How does a helical binder grip a surface where acidic side chains, exposed backbone and greasy patches lie side by side? Burying nonpolar groups generally pays, while burying a charge without a partner costs. The target is a protein-tyrosine-phosphatase from a Phycisphaerae bacterium.

Target sequence: MTSIRRVLFVCMGNICRSPMGEALLRHHVSEQNLEGIEIDSAGIGGWHAGEPPDPRMRETARRYGVIVRGEARKITRSDLTSFDLILCSDADILGQVRSLGASKDRARLMLDCHPELAGSDVPDPYYGGDEGFEAVYSMLDEACLNLVEMLRNDSV

The starting design, an 86-residue minibinder: EEEEEEDEDEEFSEEEIRYIMRQMESWLKAYEKLARKRKNPKKLRKLKRVFKVWRKWMQRIWKRNGGDGFSDYFDRWIEEMDRLER

Predicted starting complex, target first:
Amino acid sequence: MTSIRRVLFVCMGNICRSPMGEALLRHHVSEQNLEGIEIDSAGIGGWHAGEPPDPRMRETARRYGVIVRGEARKITRSDLTSFDLILCSDADILGQVRSLGASKDRARLMLDCHPELAGSDVPDPYYGGDEGFEAVYSMLDEACLNLVEMLRNDSV
Amino acid sequence: EEEEEEDEDEEFSEEEIRYIMRQMESWLKAYEKLARKRKNPKKLRKLKRVFKVWRKWMQRIWKRNGGDGFSDYFDRWIEEMDRLER
């Protein structure tokens, strides 16, 4: 059985896209009573290690009742074997995660589960103002809703 | 408060500029994909505003770093978004 139980979200710095994906998946698995899913996030770079998620992203999520917590950390080699599914913010991050040794079966794009944007990158909202954070929230929310269903059915 | 630690005087490396340009391309590609699927016009308008905010930021940063080459590039992307809405 190749049941997925441990999911890692990865972006560049682990302060916007990956902690948002983590929080949204955690929120939706809880809302839908899907147990046994461990969720974390990490960054390719360590520049923000120890920092909380970006306050603008936290405020965006808060308006929808979603709590974004944690401290940024750099991805490690052990992450590549510990997590059953590694969801990358964009193709560049996906390439880097695979270059570190992640198998193609485990590493995919965050939006691969999105109903309309499969295969697309999650754009970095950093310079996009409030509407950038709202758009990224919406993209990840829609993808995570489908991901929960796929996790429930073992069809990721 | 927000003005503290702002990037007003920051100089961007060549790698950072390439990263930022790739992110703007990602916003445009999301717009194109949704526009081709005849999706909710509200989503399209929100994405266009995101792109315009990114453009304003990059023009300001680019000027501070002594460059002026991004304007025509951004204008073509805005024109493409306008075309896709028609």

All structures and binding outcomes here are computed, and none comes from an experiment. Replacements are always in the binder, and each trial is compared with the working design, the best so far.

## Trial 1

Y19W and Q23I alter first-helix residues that hydrogen-bond to target D124, Q23 through the target's backbone. Is this variant predicted to bind worse?

Result: Yes, far worse. No reliable pose emerges. Isoleucine cannot make glutamine's bond and tryptophan lacks tyrosine's hydroxyl, so either could be responsible.

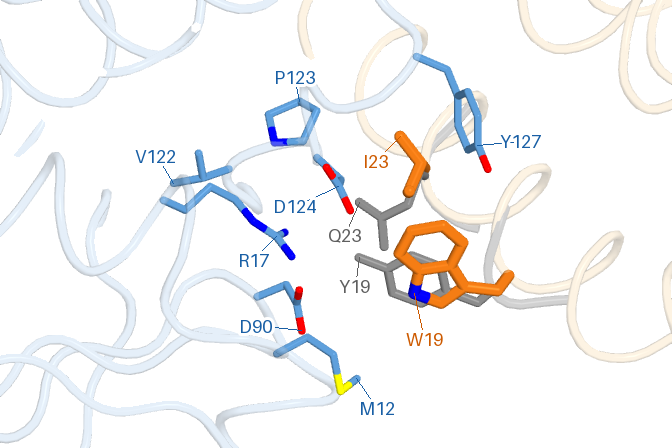
Y19W and Q23I overlaid on the earlier pose near target D124 and Y127, with old side chains gray, new ones orange and target residues blue. Here and below, any dashes link polar atoms that lie close in one sampled model; a bond that most other predictions lack is treated as absent in the text.

## Trial 2

K46R and V53Q sit in the second helix, where K46 grazes target E131 and V53 rests on target G128. Which tag fits the prediction: better, worse or tie?

Result: Better, and both are carried forward. R46 forms a salt bridge with target E131 and lies against E134 and A135, while Q53 keeps the G128 contact. Arginine's broad, charged tip plausibly suits this acidic patch, though its share is not isolated.

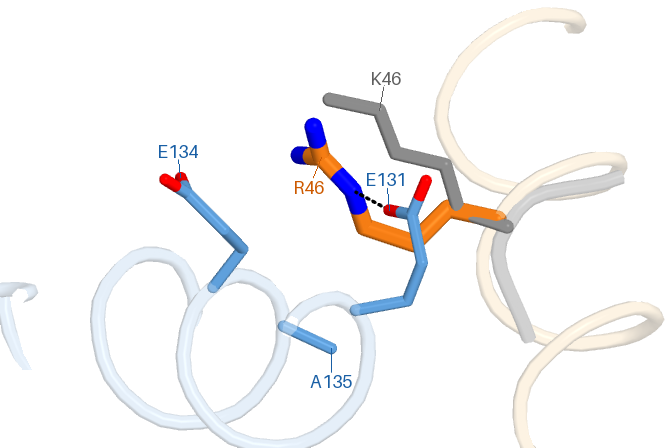
K46R beside target E131, E134 and A135.

## Trial 3

F12Y changes a loop residue brushing target Y127, and A30E a first-helix residue just reaching target L117 and M139. Is predicted binding increased, decreased or unchanged?

Result: Decreased, sharply. The model cannot place the binder with confidence. A charge among greasy side chains is a likely cost, but F12Y may contribute.

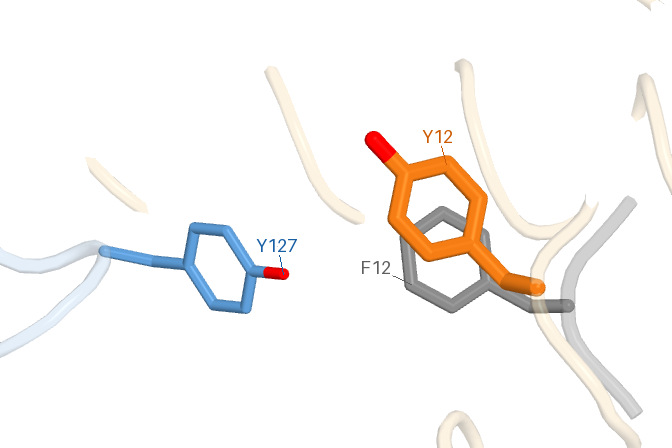
F12Y overlaid on the earlier pose near target Y127.

## Trial 4

Consider E1W and K33V. Binder E1 has no steady partner, while K33 touches target L117 and hydrogen-bonds to S120 and the A118 backbone. Should we expect worse binding?

Result: No, about equal, so the working design stays. W1 finds no lasting contact, and V33 keeps only L117. The lysine's hydrogen bonds appear dispensable.

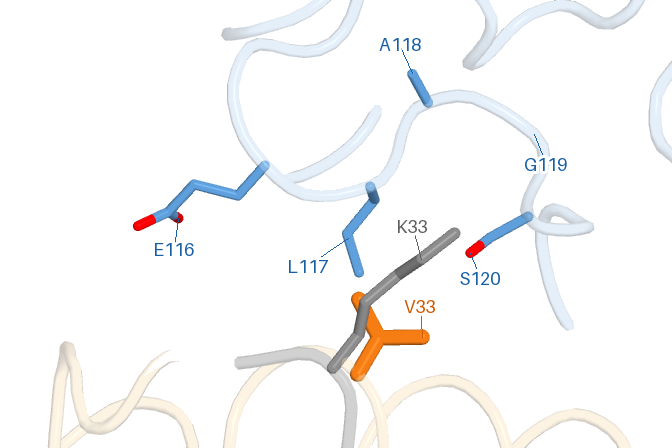
K33V beside target L117, A118 and S120.

## Trial 5

E2D and E4D shorten acidic residues in the binder's tail, neither steadily touching the target. Is the forecast better, worse or a tie?

Result: Tie. D2 approaches the like charge of target D124, and D4 skims Y126. A mobile tail probably makes such encounters unimportant.

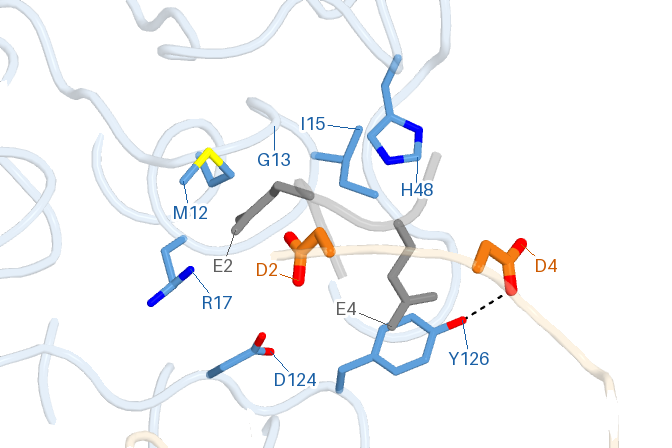
E2D and E4D near target R17, D124 and Y126.

## Trial 6

Next come S26K and W54L. Binder S26 rests on target P123, while W54 contacts target D124 and Y127 and hydrogen-bonds to the D124 backbone. Does computed binding increase, decrease or stay unchanged?

Result: It increases, and both join the working design. K26 bridges to target D90 and D121, although it nears positive R17. L54 keeps only Y127, and binder Y19 and W57 gain contacts with target Y127 and Y126 respectively. The new charge pairs may help, or the smaller leucine may let its neighbours settle.

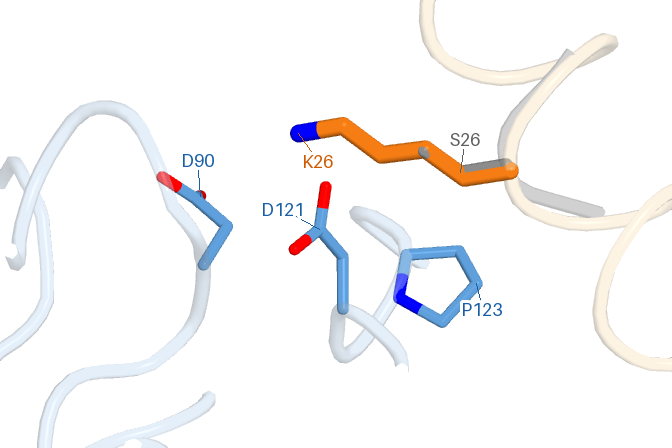
S26K beside target D90, D121 and P123.

## Trial 7

A30G removes the methyl group near target L117 and M139. K43R alters a second-helix lysine salt-bridged to target E116 and E142. Is binding predicted to worsen?

Result: Yes, greatly, with no dependable pose. Glycine may loosen the helix, or arginine may fit poorly despite keeping the charge.

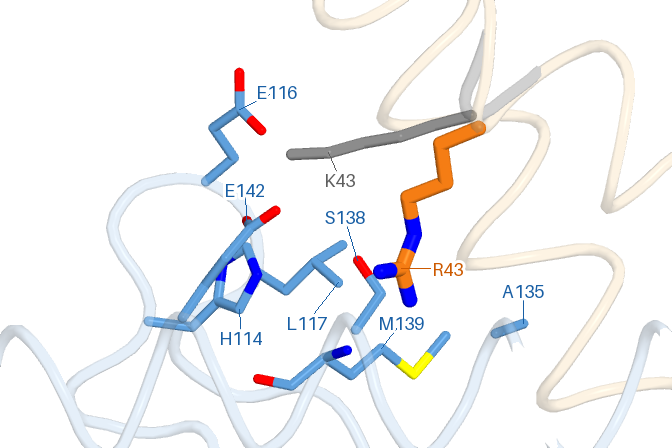
K43R overlaid on the earlier pose near target E116 and E142.

## Trial 8

Take W27Y with K33R. Binder W27 covers target P123, G132, A135, V136 and M139, while K33 meets target L117, A118 and S120. How would you tag the prediction: better, worse or tie?

Result: Worse, by a wide margin, and the pose is uncertain. Since position 33 tolerates valine, suspicion falls on tyrosine being too small and polar for this nonpolar patch, though arginine is not cleared.

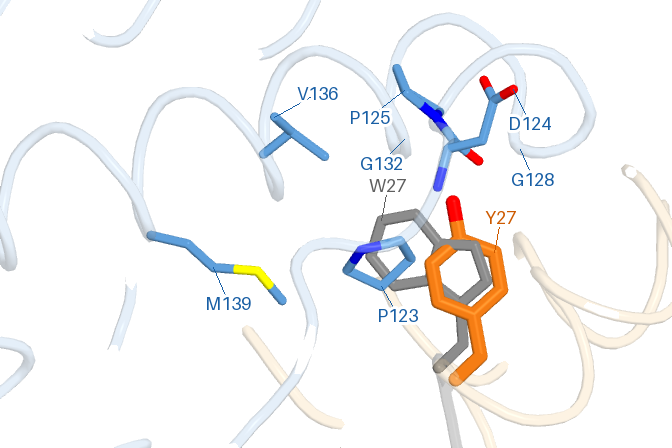
W27Y overlaid on the earlier pose near target P123, G132, V136 and M139.

## Trial 9

I20F changes a first-helix residue lying against target Y127. K26A trims the lysine that touches target P123 and pairs with D90 and D121. Is modelled binding increased, decreased or unchanged?

Result: Increased, and both are kept. F20 stays on target Y127, which binder Q23 now also reaches, and A26 retains only P123. The salt bridges seem unnecessary. Aromatic packing, or relief from repulsion by target R17, could explain the gain.

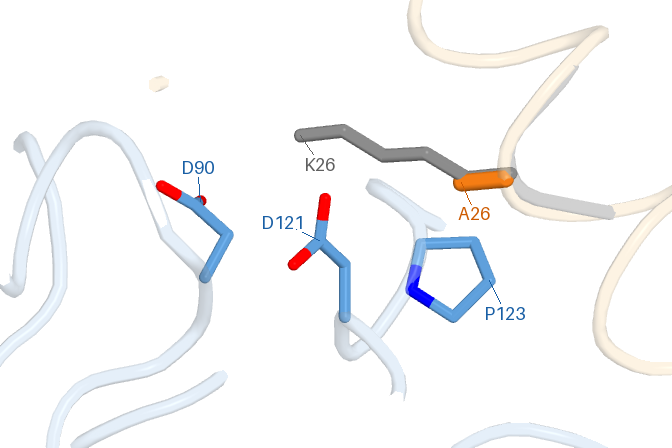
K26A beside target D90, D121 and P123.

## Trial 10

Y19F removes the hydroxyl bonded to target D124, and F20L replaces a ring resting on target Y127. Will the model find this variant worse?

Result: Yes, much worse. Both residues keep their nonpolar contacts, but the hydrogen bond goes, binder Q23 leaves target Y127, and binder W57 leaves target Y126. The missing bond, looser packing or both may be to blame.

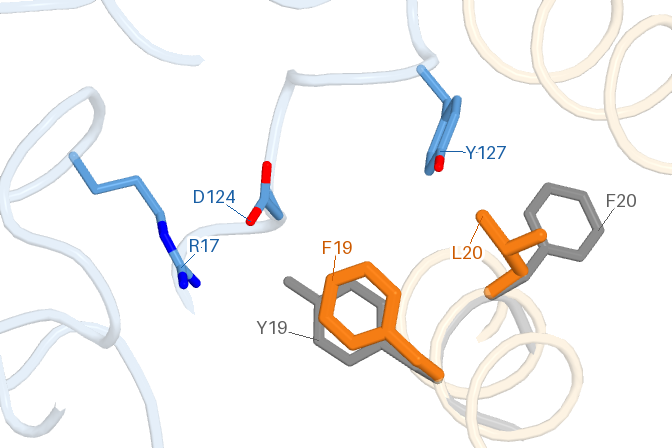
Y19F and F20L beside target R17, D124 and Y127.

## Trial 11

W27I replaces the ring spanning the target from P123 to M139, and K43Y the lysine paired with target E116 and E142. Better, worse or tie in the prediction?

Result: Far worse. I27 reaches only target P123, and Y43 trades the salt bridges for contact with S138. Binder Q23 and A26 also lose packing. Shrinking position 27 again looks costly, but so might losing the charge.

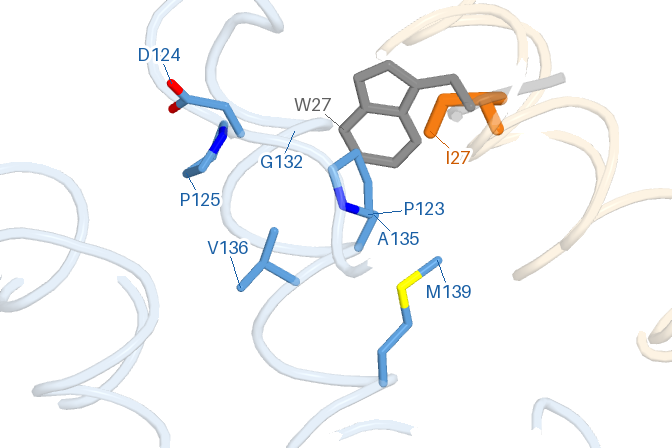
W27I beside target P123, A135, V136 and M139.

## Trial 12

Q23R replaces the glutamine touching target Y127 and bonded to the D124 backbone. K43R again alters the partner of target E116 and E142. Would you class predicted binding as increased, decreased or unchanged?

Result: Decreased, steeply, with no trustworthy pose. Position 23 may need glutamine's particular length and amide. However, K43R also appears in trial 7's drop and could explain both.

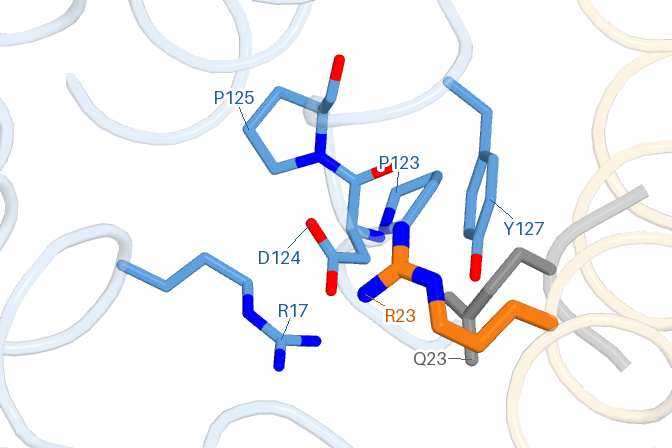
Q23R overlaid on the earlier pose near target R17, D124 and Y127.

## Trial 13

E1R reverses the charge of a tail residue now touching target W47. K33T shortens the lysine that meets target L117, A118 and S120. Is weaker binding expected?

Result: No, about the same. R1 has no stable contact, and T33 holds only L117. As with valine, that contact seems enough.

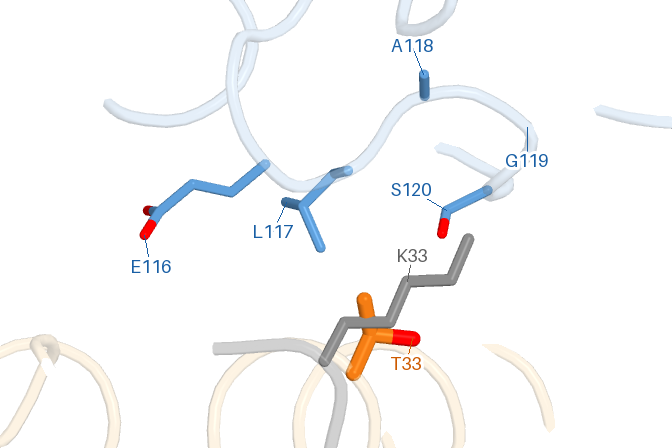
K33T beside target L117, A118 and S120.

## Trial 14

E2A and E3N neutralize tail residues that lack steady target partners. Does the prediction earn a better, a worse or a tie?

Result: Tie. Both skim target Y126, and binder E1 gains a salt bridge with target R17. Even that brings no clear benefit, perhaps because the tail is flexible.

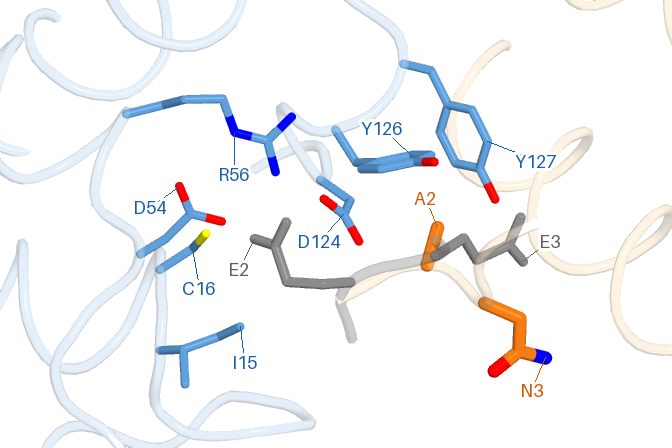
E2A and E3N near target D124, Y126 and Y127.

## Trial 15

Y19F again removes the hydroxyl bonded to target D124, while A30W enlarges the alanine bordering target L117 and M139. Is computed binding increased, decreased or unchanged?

Result: Essentially unchanged, so neither is kept. W30 nestles among target L111, L117, V122, P123, A135, V136 and M139 and hydrogen-bonds to the D121 backbone. Meanwhile binder W27 loses target M139, and binder K43 its bridge to target E116. The added burial may offset these losses and the missing hydroxyl.

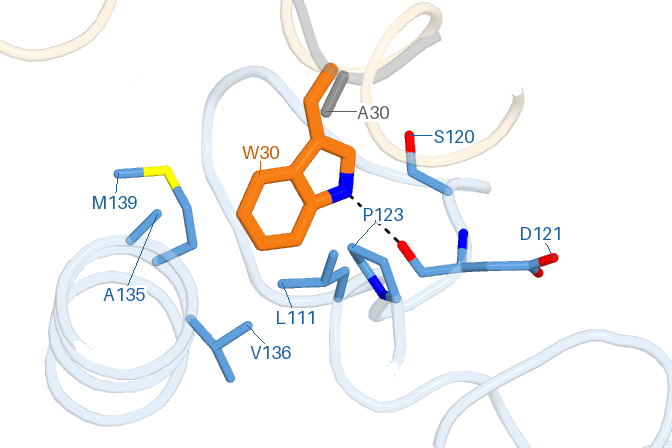
A30W among target L111, D121, P123, V136 and M139.

## The design and its target

The overall best comes from trial 9. It differs from the start by I20F, S26A, K46R, V53Q and W54L, and is predicted to bind far better, with a confidently modelled interface.

Final sequence: EEEEEEDEDEEFSEEEIRYFMRQMEAWLKAYEKLARKRKNPKKLRRLKRVFKQLRKWMQRIWKRNGGDGFSDYFDRWIEEMDRLER

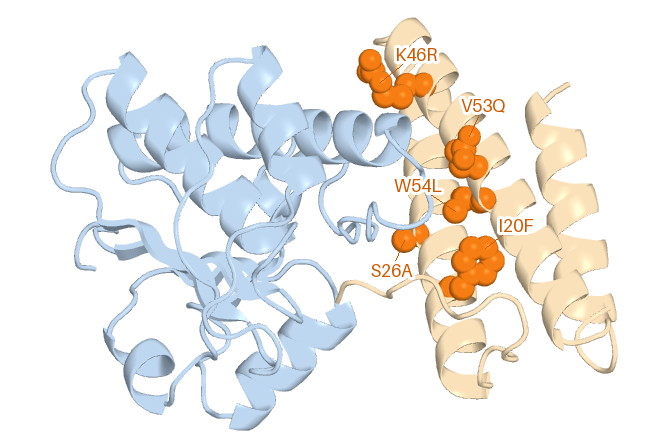
The final complex, with the target pale blue, the binder pale orange and side chains that differ from the start as orange spheres.

Because replacements come in pairs, single-position lessons remain inferences. The predictions favor a first helix with W27 over the target's nonpolar patch around P123 and V136, Y19 and Q23 hydrogen-bonding to target D124, and aromatic F20 against target Y127. Small A26 suffices. On the second helix, they favor L54 and W57 around target Y127, Q53 over G128, and positive side chains facing the target's glutamates: K43 for E116 and E142, R46 and R49 for E131.

The binder's tail tolerates varied chemistry, position 33 accepts valine or threonine, and position 30 has room for tryptophan. The predictions argue against smaller side chains at 27, glutamate or glycine at 30, replacing Q23 or K43, and pairing Y19F with F20L.